The target was a phage portal protein from Bacillota.

Target sequence: MGKFTKFMKANKKKRENVFIEATETLIDPDTNKPLKWELRALDTREAQAIQDECTAEIPIGRTGQYRTKLNTQKYIAKLLCASVVYPDLYDKELQDSYGVATPEELIKEMIDDVGEYNALVDFVQKYNHLDKTLSEKVEEAKN

Starting minibinder: SMNEATVEALKAKVRQLLAQYRAAKANGEDDKLNALAYNVQEATDLLEMFIRFKGMQSYLQDVKDFEAELEALMDQ

Predicted starting complex, target first:
């Protein structure tokens, strides 16, 4: 019927969620292995919304002109929190058990080893194909 | 490491752009200063982005130092 039937949403392949061991400090008592965290890929709208939320306009010196700057630390934290499906970082009881009030605070308390936190950051960037853009910018800047 | 080499290359780029700003200011080339300041800020932000994505927080002082240097130059 339509010449674009193969492009319709019903024929669109979804990226599967993944399961990872985010920290060795949270152990499943049934298996004696680290608990699995479920992560999802972000879609284009979500990734752009997070970037926009974390982007501010700052002045170029004293010129009266502006440029945009990404708040990278805020962006990283929101990217991680958006990707985590399980555990639910918005769960009130879970947040209270760590004495925090936001998912961004919670994930840093649950993954309090900086090496494990950075490894999760790296994983989520690669999983969402966001690492290529940074690498491209870095190579352009070196030239 | 590769990441340390990349940080040093990005720092070298920021220094190069700061030197261009200093030279333009010293030569009275006021029409170039806005574009050079933009270039310094953009290169400094890329350095910071790389540092933060790679978890190299100890290098953030270099970013702060570059930001302060440009701010001082613009205030002259």
């Amino acid at each position: 019927m339509g010449k674009f039937t193969k492009f319709m949403k019903a024929n669109k392949k979804k990226r599967e969620n993944v399961f990872i061991e985010a920290t060795e400090t949270l152990i499943d008592p049934d298996t004696n292995k680290p608990l699995k965290w479920e992560l999802r890929a972000l879609d284009t709208r979500e990734a752009q919304a997070i970037q926009d939320e974390c982007t501010a306009e700052i002045p170029i010196g004293r010129t009266g002109q502006y440029r945009t700057k990404l708040n990278t630390q805020k962006y990283i934290a929101k990217l991680l929190c958006a990707s985590v499906v399980y555990p639910d970082l918005y769960d009130k009881e879970l947040q209270d058990s760590y004495g925090v009030a936001t998912p961004e605070e919670l994930i840093k308390e649950m993954i309090d080893d900086v090496g494990e936190y950075n490894a999760l950051v790296d994983f989520v960037q690669k999983y969402n194909h966001l690492d290529k853009t940074l690498s491209e910018k870095v190579e352009e800047a070196k030239n | 490491s590769m990441n340390e080499a990349t940080v040093e290359a990005l720092k070298a780029k920021v220094r190069q752009l700061l030197a261009q700003y200093r030279a333009a200011k010293a030569n009275g080339e006021d029409d170039k200063l806005n574009a050079l300041a933009y270039n310094v800020q953009e290169a400094t932000d890329l350095l910071e982005m790389f540092i933060r994505f790679k978890g190299m927080q100890s290098y953030l002082q270099d970013v702060k130092d570059f930001e302060a240097e440009l701010e001082a130059l613009m205030d002259q």

All structures and effects on binding described here were computed from a model's assessment of the interface, and none was measured.

## Round 1: Gly55Ala

Changing Gly55, in a binder loop, to alanine weakened predicted binding, and the starting design remained the baseline. The glycine had only grazed the target's Asn118, and the variant could not be placed reliably, so contacts did not explain the loss. The loop may have needed a backbone shape that glycine adopts more easily.

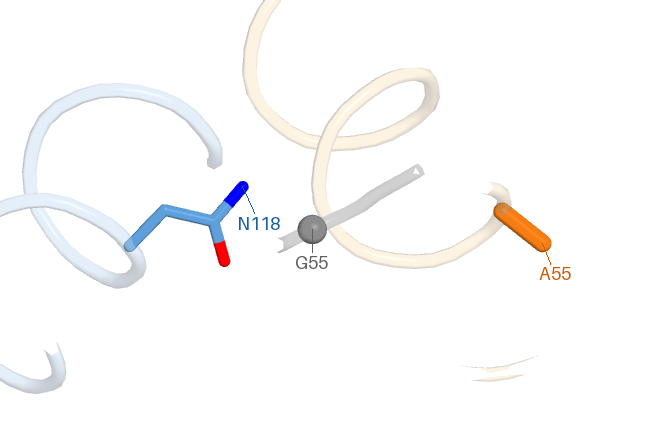
Gly55Ala laid onto the earlier design's pose, with the old residue in gray, the new side chain in orange and the target's Asn118 in blue. These views use one predicted model apiece and draw its polar contacts as dashes; a bond that most other predictions lack is treated as absent in the text.

## Round 2: Gln41Met

Gln41Met, in the binder's second helix, ranked higher and became the baseline. Glutamine had lain against the target's Arg67 and hydrogen-bonded to it. Methionine gave up that bond but still touched Arg67 and also reached the target's Ile60, suggesting that nonpolar contact was worth more here. Elsewhere, binder Glu42 gained a salt bridge to Arg67, while binder Glu71 lost its bridge to target Arg62.

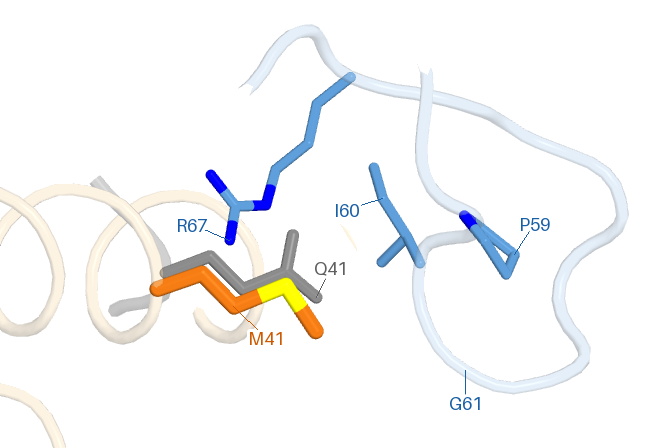
Gln41Met beside the target's Pro59, Ile60, Gly61 and Arg67.

## Round 3: Asp45Gln

One helical turn along, Asp45Gln was computed to be strongly unfavorable. Aspartate had formed salt bridges with Arg67 and Lys69, which project from the same face of a target strand. With neutral glutamine, no dependable binding arrangement emerged, possibly because those charge pairs had helped to position the helix.

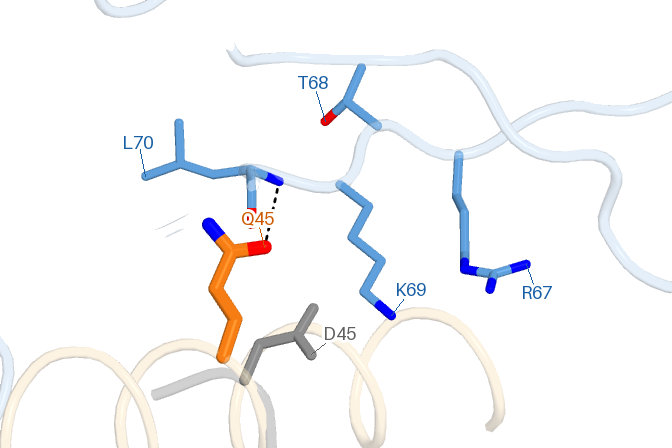
Asp45Gln with the target strand from Arg67 to Leu70.

## Round 4: Phe53Tyr

Predicted binding was weaker with Phe53Tyr, near the end of the second helix. Phenylalanine had nestled among the target's Thr72, Tyr75, Ile76, Gln125 and Leu134. Tyrosine hydrogen-bonded to Gln125 but kept its packing only there and at Leu134, and binder Leu10 and Phe50 lost hydrophobic contacts as well. Accommodating the hydroxyl probably drew the ring out of its largely nonpolar seat.

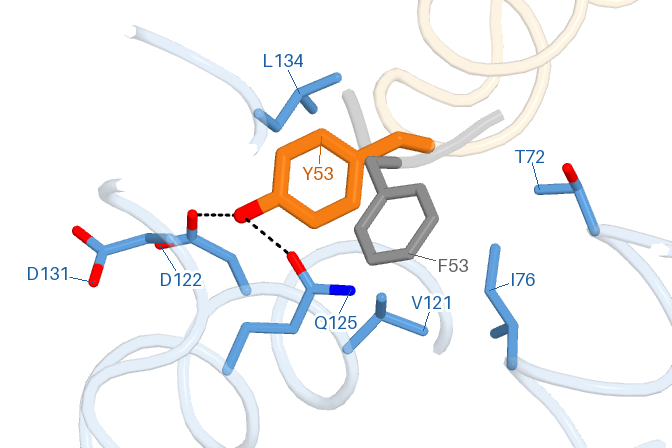
Phe53Tyr among target residues including Thr72, Ile76, Gln125 and Leu134.

## Round 5: Met49Glu

The second-helix change Met49Glu ranked far below the baseline. Methionine had rested on the target's Leu134. Glutamate kept that contact, touched target Thr72 and even formed a salt bridge with target Lys137, but binder Phe50 left Leu134, and binder Arg52 lost its contact with Thr72 and its hydrogen bond to target Gln73. The new charge pair apparently could not repay these losses and the cost of stripping water from a carboxylate beside a leucine.

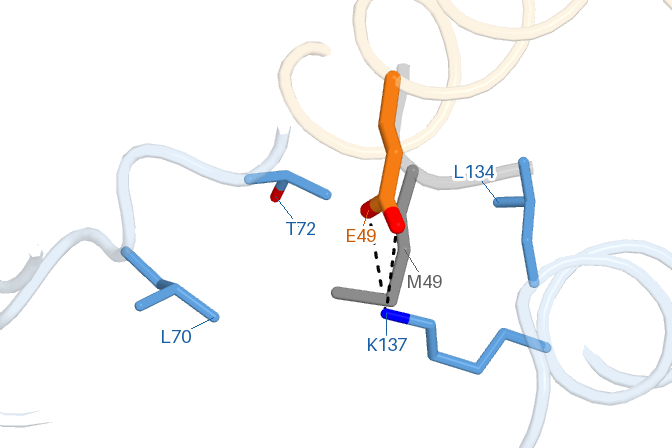
Met49Glu with the target's Leu70, Thr72, Leu134 and Lys137.

## Round 6: Arg52Tyr

Arg52Tyr, also in the second helix, was predicted to be helpful and joined Met41 in the baseline. Arginine had leaned on the target's Thr72 and Gln73, with a hydrogen bond to the latter. Tyrosine covered the same residues without the bond, so the contacts alone did not explain the gain. A ring has less flexibility to lose on binding, and removing a positive charge near a basic stretch of the target may also have helped.

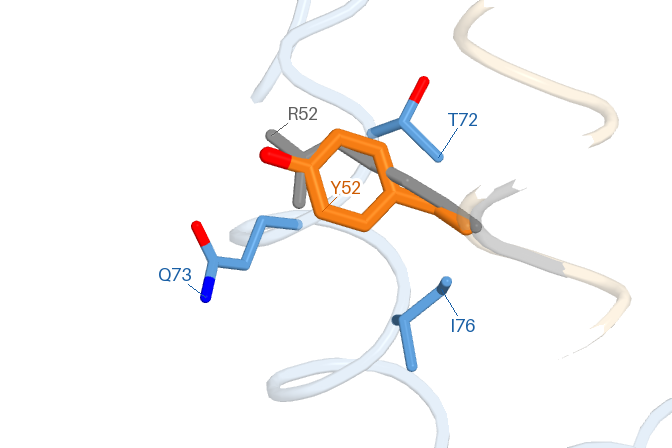
Arg52Tyr next to the target's Thr72, Gln73 and Ile76.

## Round 7: Met41Glu

Met41Glu was computed to be unfavorable, and methionine stayed. Glutamate made a salt bridge with the target's Arg67 but gave up methionine's packing against that residue and Ile60. The neighboring binder Glu42 lost its own bridge to Arg67, so the change seemed to swap one acidic partner for another while sacrificing nonpolar contact.

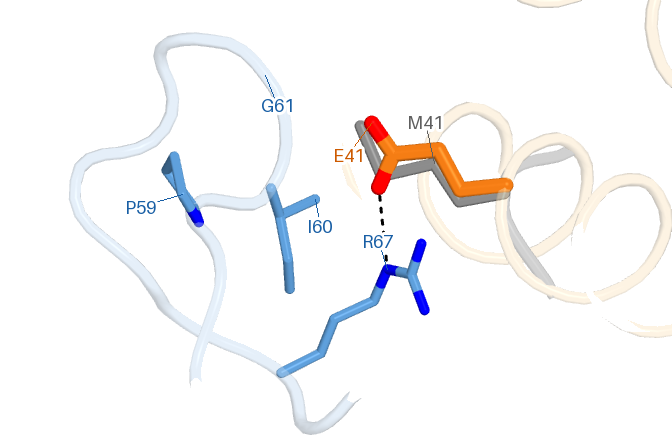
Met41Glu near the target's Arg67 and the loop from Pro59 to Gly61.

## Round 8: Phe50Arg

Introducing Phe50Arg into the second helix weakened predicted binding. The phenyl ring had covered the target's Leu134 and Val138, whereas arginine merely brushed Ser135 and Val138 on that helix. A salt bridge appeared between binder Lys54 and target Asp122, but the one between binder Glu42 and target Arg67 disappeared. A charged group was probably a poor match for this hydrophobic face.

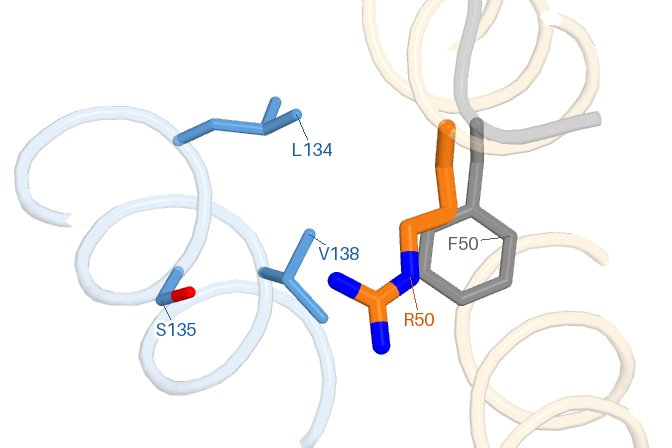
Phe50Arg opposite the target's Leu134, Ser135 and Val138.

## Round 9: Asp45Asn

Asp45Asn was predicted to be very harmful. Asparagine still touched the target's Lys69, but aspartate's salt bridges to Arg67 and Lys69 were gone, and binder Met49 and Met74 parted from target Leu134 and Ile60, respectively. Because asparagine nearly matches aspartate in size and shape, the result pointed to the negative charge as the important feature.

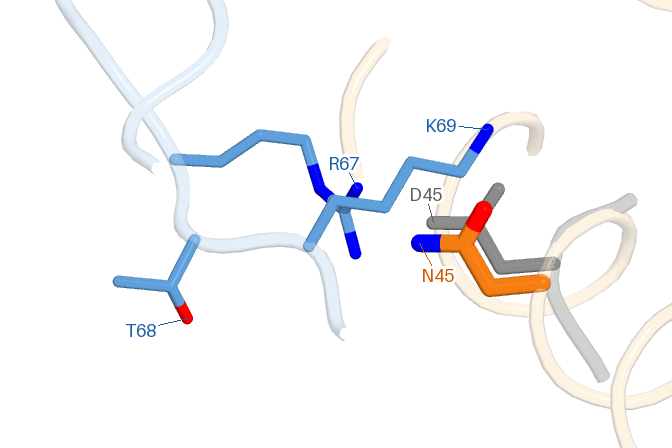
Asp45Asn beside the target's Arg67, Thr68 and Lys69.

## Round 10: Phe53Ile

With Phe53Ile, the design ranked lower. Isoleucine retained contact with the target's Gln125 and Leu134 but did not reach Thr72, Tyr75 or Ile76 as the ring had. New polar contacts elsewhere, including binder Asn34 with target Gln65, did not compensate. Hydrophobic character alone seemed insufficient in a side chain too short to span the site.

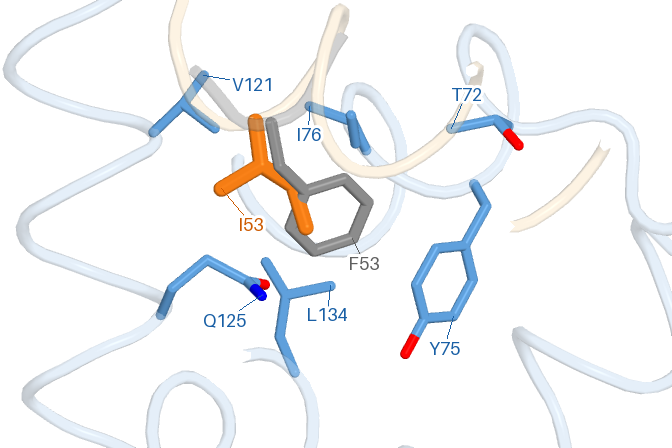
Phe53Ile amid the target's Thr72, Tyr75, Ile76, Val121, Gln125 and Leu134.

## Round 11: Phe53Trp

Predicted binding was much stronger with Phe53Trp, which was carried forward alongside Met41 and Tyr52. Tryptophan let go of the target's Thr72, kept Tyr75, Ile76, Gln125 and Leu134, and extended to Leu79, Val121 and Leu130. Its broad indole ring probably filled the hydrophobic pocket between the target's helices more completely, outweighing a lost contact between binder Leu46 and target Val138.

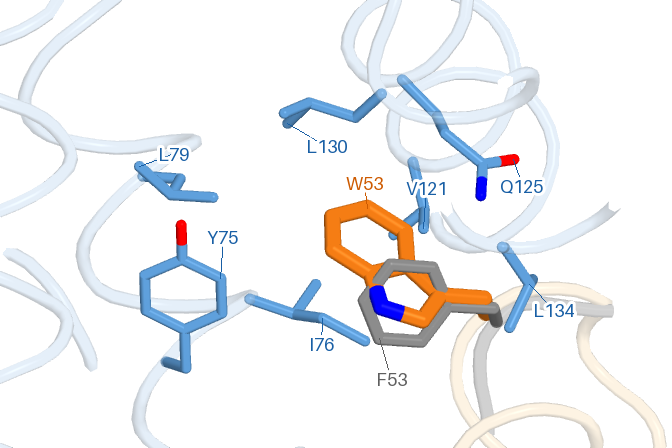
Phe53Trp with the target's Tyr75, Ile76, Leu79, Val121, Gln125, Leu130 and Leu134.

## Round 12: Leu46Tyr

Leu46Tyr, in the second helix, ranked below the new baseline. Leucine and tyrosine each lay against the target's Lys137, so the larger ring found no additional partner. Binder Lys13 gained contact with target Ala141, while binder Glu42 lost its salt bridge to target Arg67. The added bulk may have shifted the helix, although the local contacts offered no clear cause.

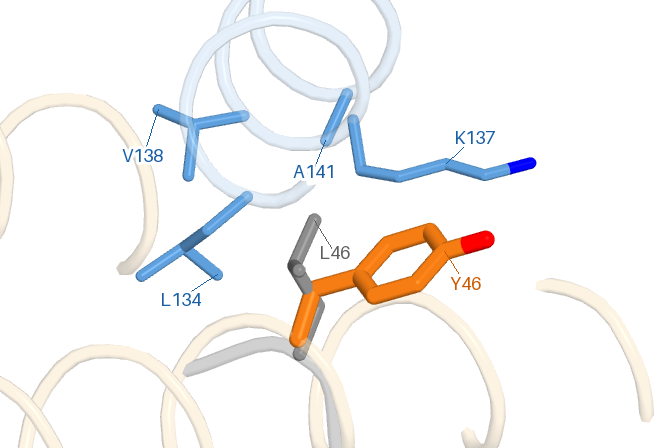
Leu46Tyr facing the target's Leu134, Lys137, Val138 and Ala141.

## Round 13: Gln57Asp

Early in the binder's third helix, Gln57Asp was predicted to be harmless but brought no gain, and it was not kept. Glutamine had made only glancing contact with the target's Asn118, and aspartate had no persistent partner. This fitted a position at the rim that contributed little to recognition.

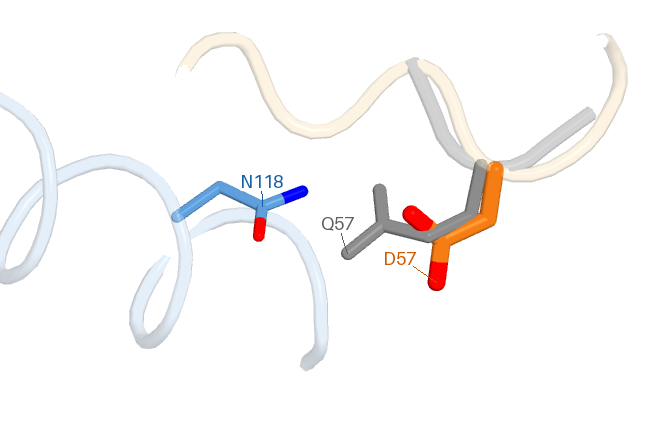
Gln57Asp and the target's Asn118.

## Round 14: Asp45Gln

Asp45Gln, now on a baseline containing Tyr52 and Trp53, was computed to be unfavorable. This time the variant could be placed, with glutamine hydrogen-bonding to the target's Arg67 and resting against Lys69. As with asparagine, the salt bridges vanished and binder Met49 and Met74 lost hydrophobic contacts. The penalty was milder than in round 3, perhaps because the improved interface held the binder in place, but a neutral hydrogen bond still appeared to be an inadequate substitute for charge pairing.

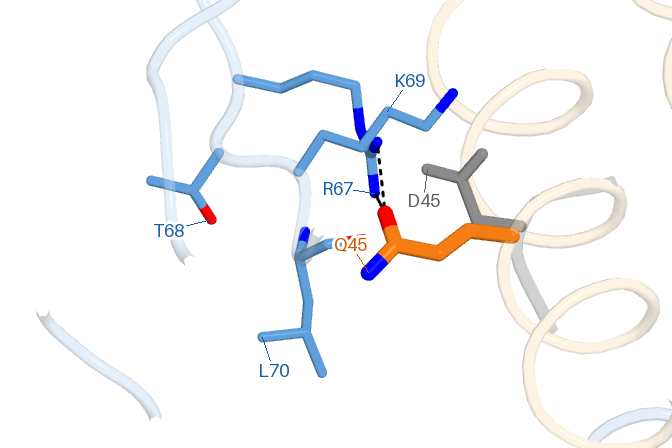
Asp45Gln alongside the target's Arg67, Thr68, Lys69 and Leu70.

## Round 15: Asp45Tyr

Asp45Tyr made predicted binding far weaker. Aspartate had paired with the target's Arg67 and Lys69, whereas the tyrosine variant's placement was too uncertain for its contacts to be read. Loss of charge was again a likely cause, possibly compounded by a bulky ring crowding the target strand.

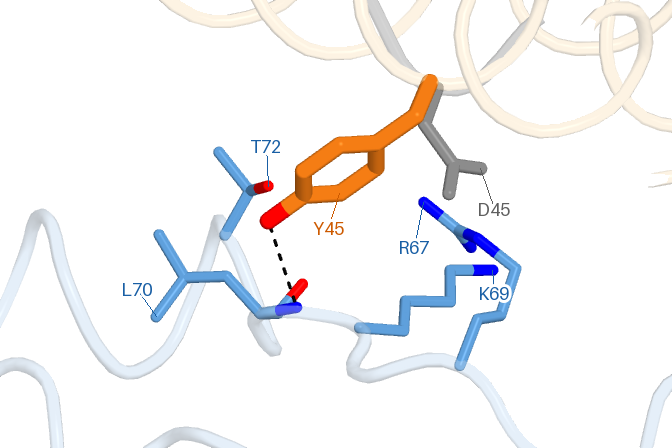
Asp45Tyr with the target's Arg67, Lys69, Leu70 and Thr72.

## Round 16: Glu48Arg

Reversing a charge in the second helix with Glu48Arg was predicted to be harmful. Glutamate had formed a salt bridge with the target's Lys69, and arginine put a positive charge close to that same lysine. Attraction had presumably turned into repulsion.

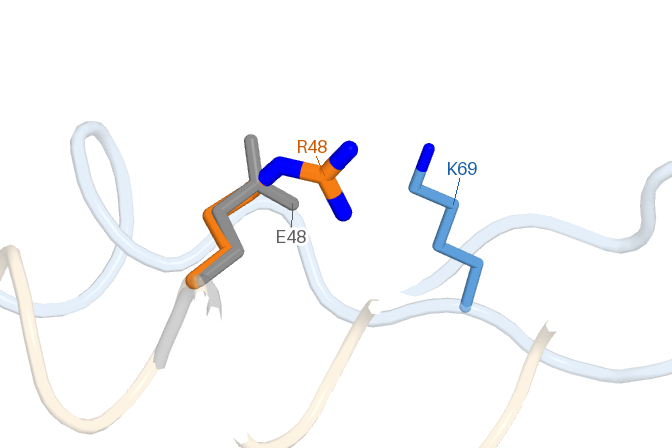
Glu48Arg beside the target's Lys69.

## Round 17: Trp53Gln

The Trp53Gln variant ranked much lower, and tryptophan was retained. Glutamine hydrogen-bonded to the target's Gln125 and touched Leu134, but abandoned Tyr75, Ile76, Leu79, Val121 and Leu130 in the pocket. Gains elsewhere, including a hydrogen bond from binder Thr6 to target Lys142, did not offset this. As with tyrosine, bonding to Gln125 seemed a poor exchange for hydrophobic packing.

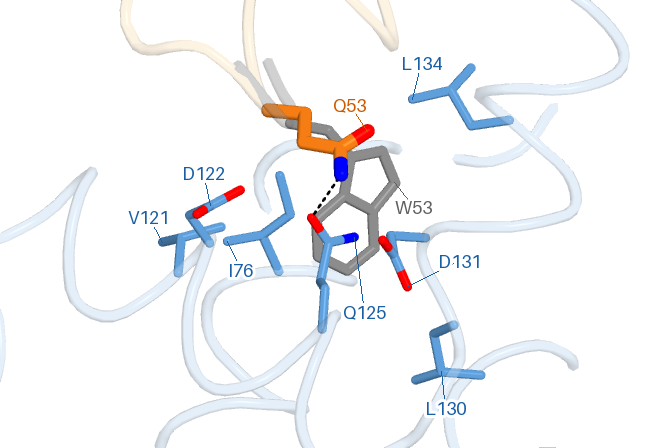
Trp53Gln among target residues including Ile76, Val121, Gln125, Leu130 and Leu134.

## Round 18: Asp75Lys

Asp75Lys, at the end of the third helix, was computed to be roughly neutral, and the baseline stood. Aspartate had made a salt bridge with the target's Arg62, while lysine found no lasting contact, and binder Leu10 slipped off target Val138. A bridge between a helix end and a target loop may have been too mobile or too exposed to water to contribute much.

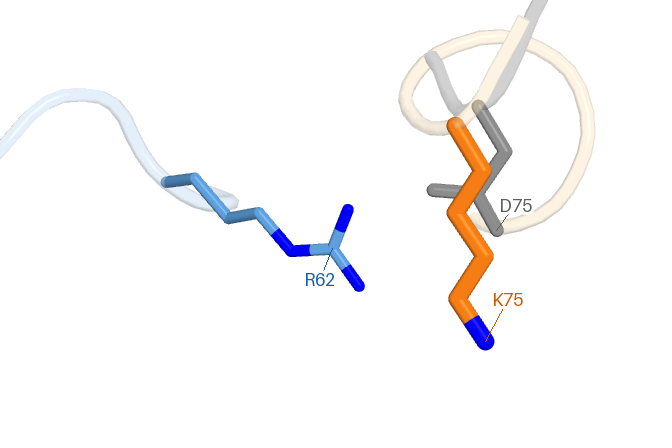
Asp75Lys and the target's Arg62.

## What the predictions favored

The best design combined Gln41Met, Arg52Tyr and Phe53Trp. It ranked far above the starting design, and its interface was predicted with confidence.

Final sequence: SMNEATVEALKAKVRQLLAQYRAAKANGEDDKLNALAYNVMEATDLLEMFIYWKGMQSYLQDVKDFEAELEALMDQ

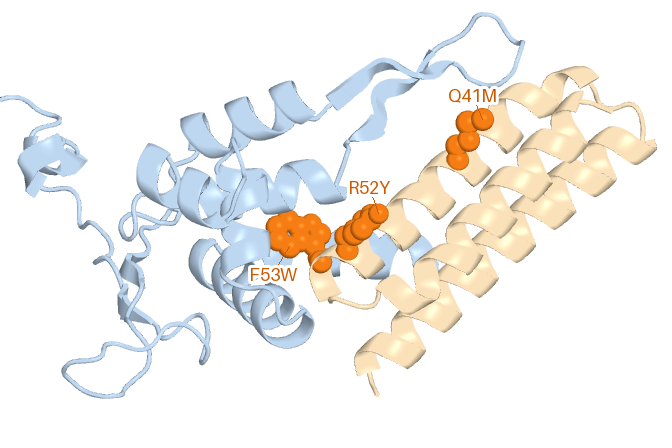
The final complex, with the target in pale blue, the binder in pale orange and the changed side chains Met41, Tyr52 and Trp53 as orange spheres.

The predictions favored a binder whose second helix met a hydrophobic pocket and a basic strand together. For the pocket, lined by the target's Tyr75, Ile76, Leu79, Val121, Leu130 and Leu134, binder position 53 did best with tryptophan. Tyrosine and isoleucine fell below phenylalanine, and glutamine fell far below tryptophan. For the strand, bearing the target's Arg67 and Lys69, the preference was for acidic side chains, with aspartate at binder position 45 and glutamate at 48.

Around these anchors, the predictions favored methionine at binder position 41 against target Ile60 and Arg67, tyrosine at 52 over target Thr72 and Gln73, and the binder's nonpolar Met49 and Phe50 on the target's Leu134 and Val138 patch. Binder Leu46 and Gly55 outranked the larger replacements tried, whereas positions 57 and 75 each tolerated a change of charge. The changes to avoid were those that neutralized the binder's Asp45, put a positive charge beside target Lys69, or traded hydrophobic packing for a new hydrogen bond or salt bridge.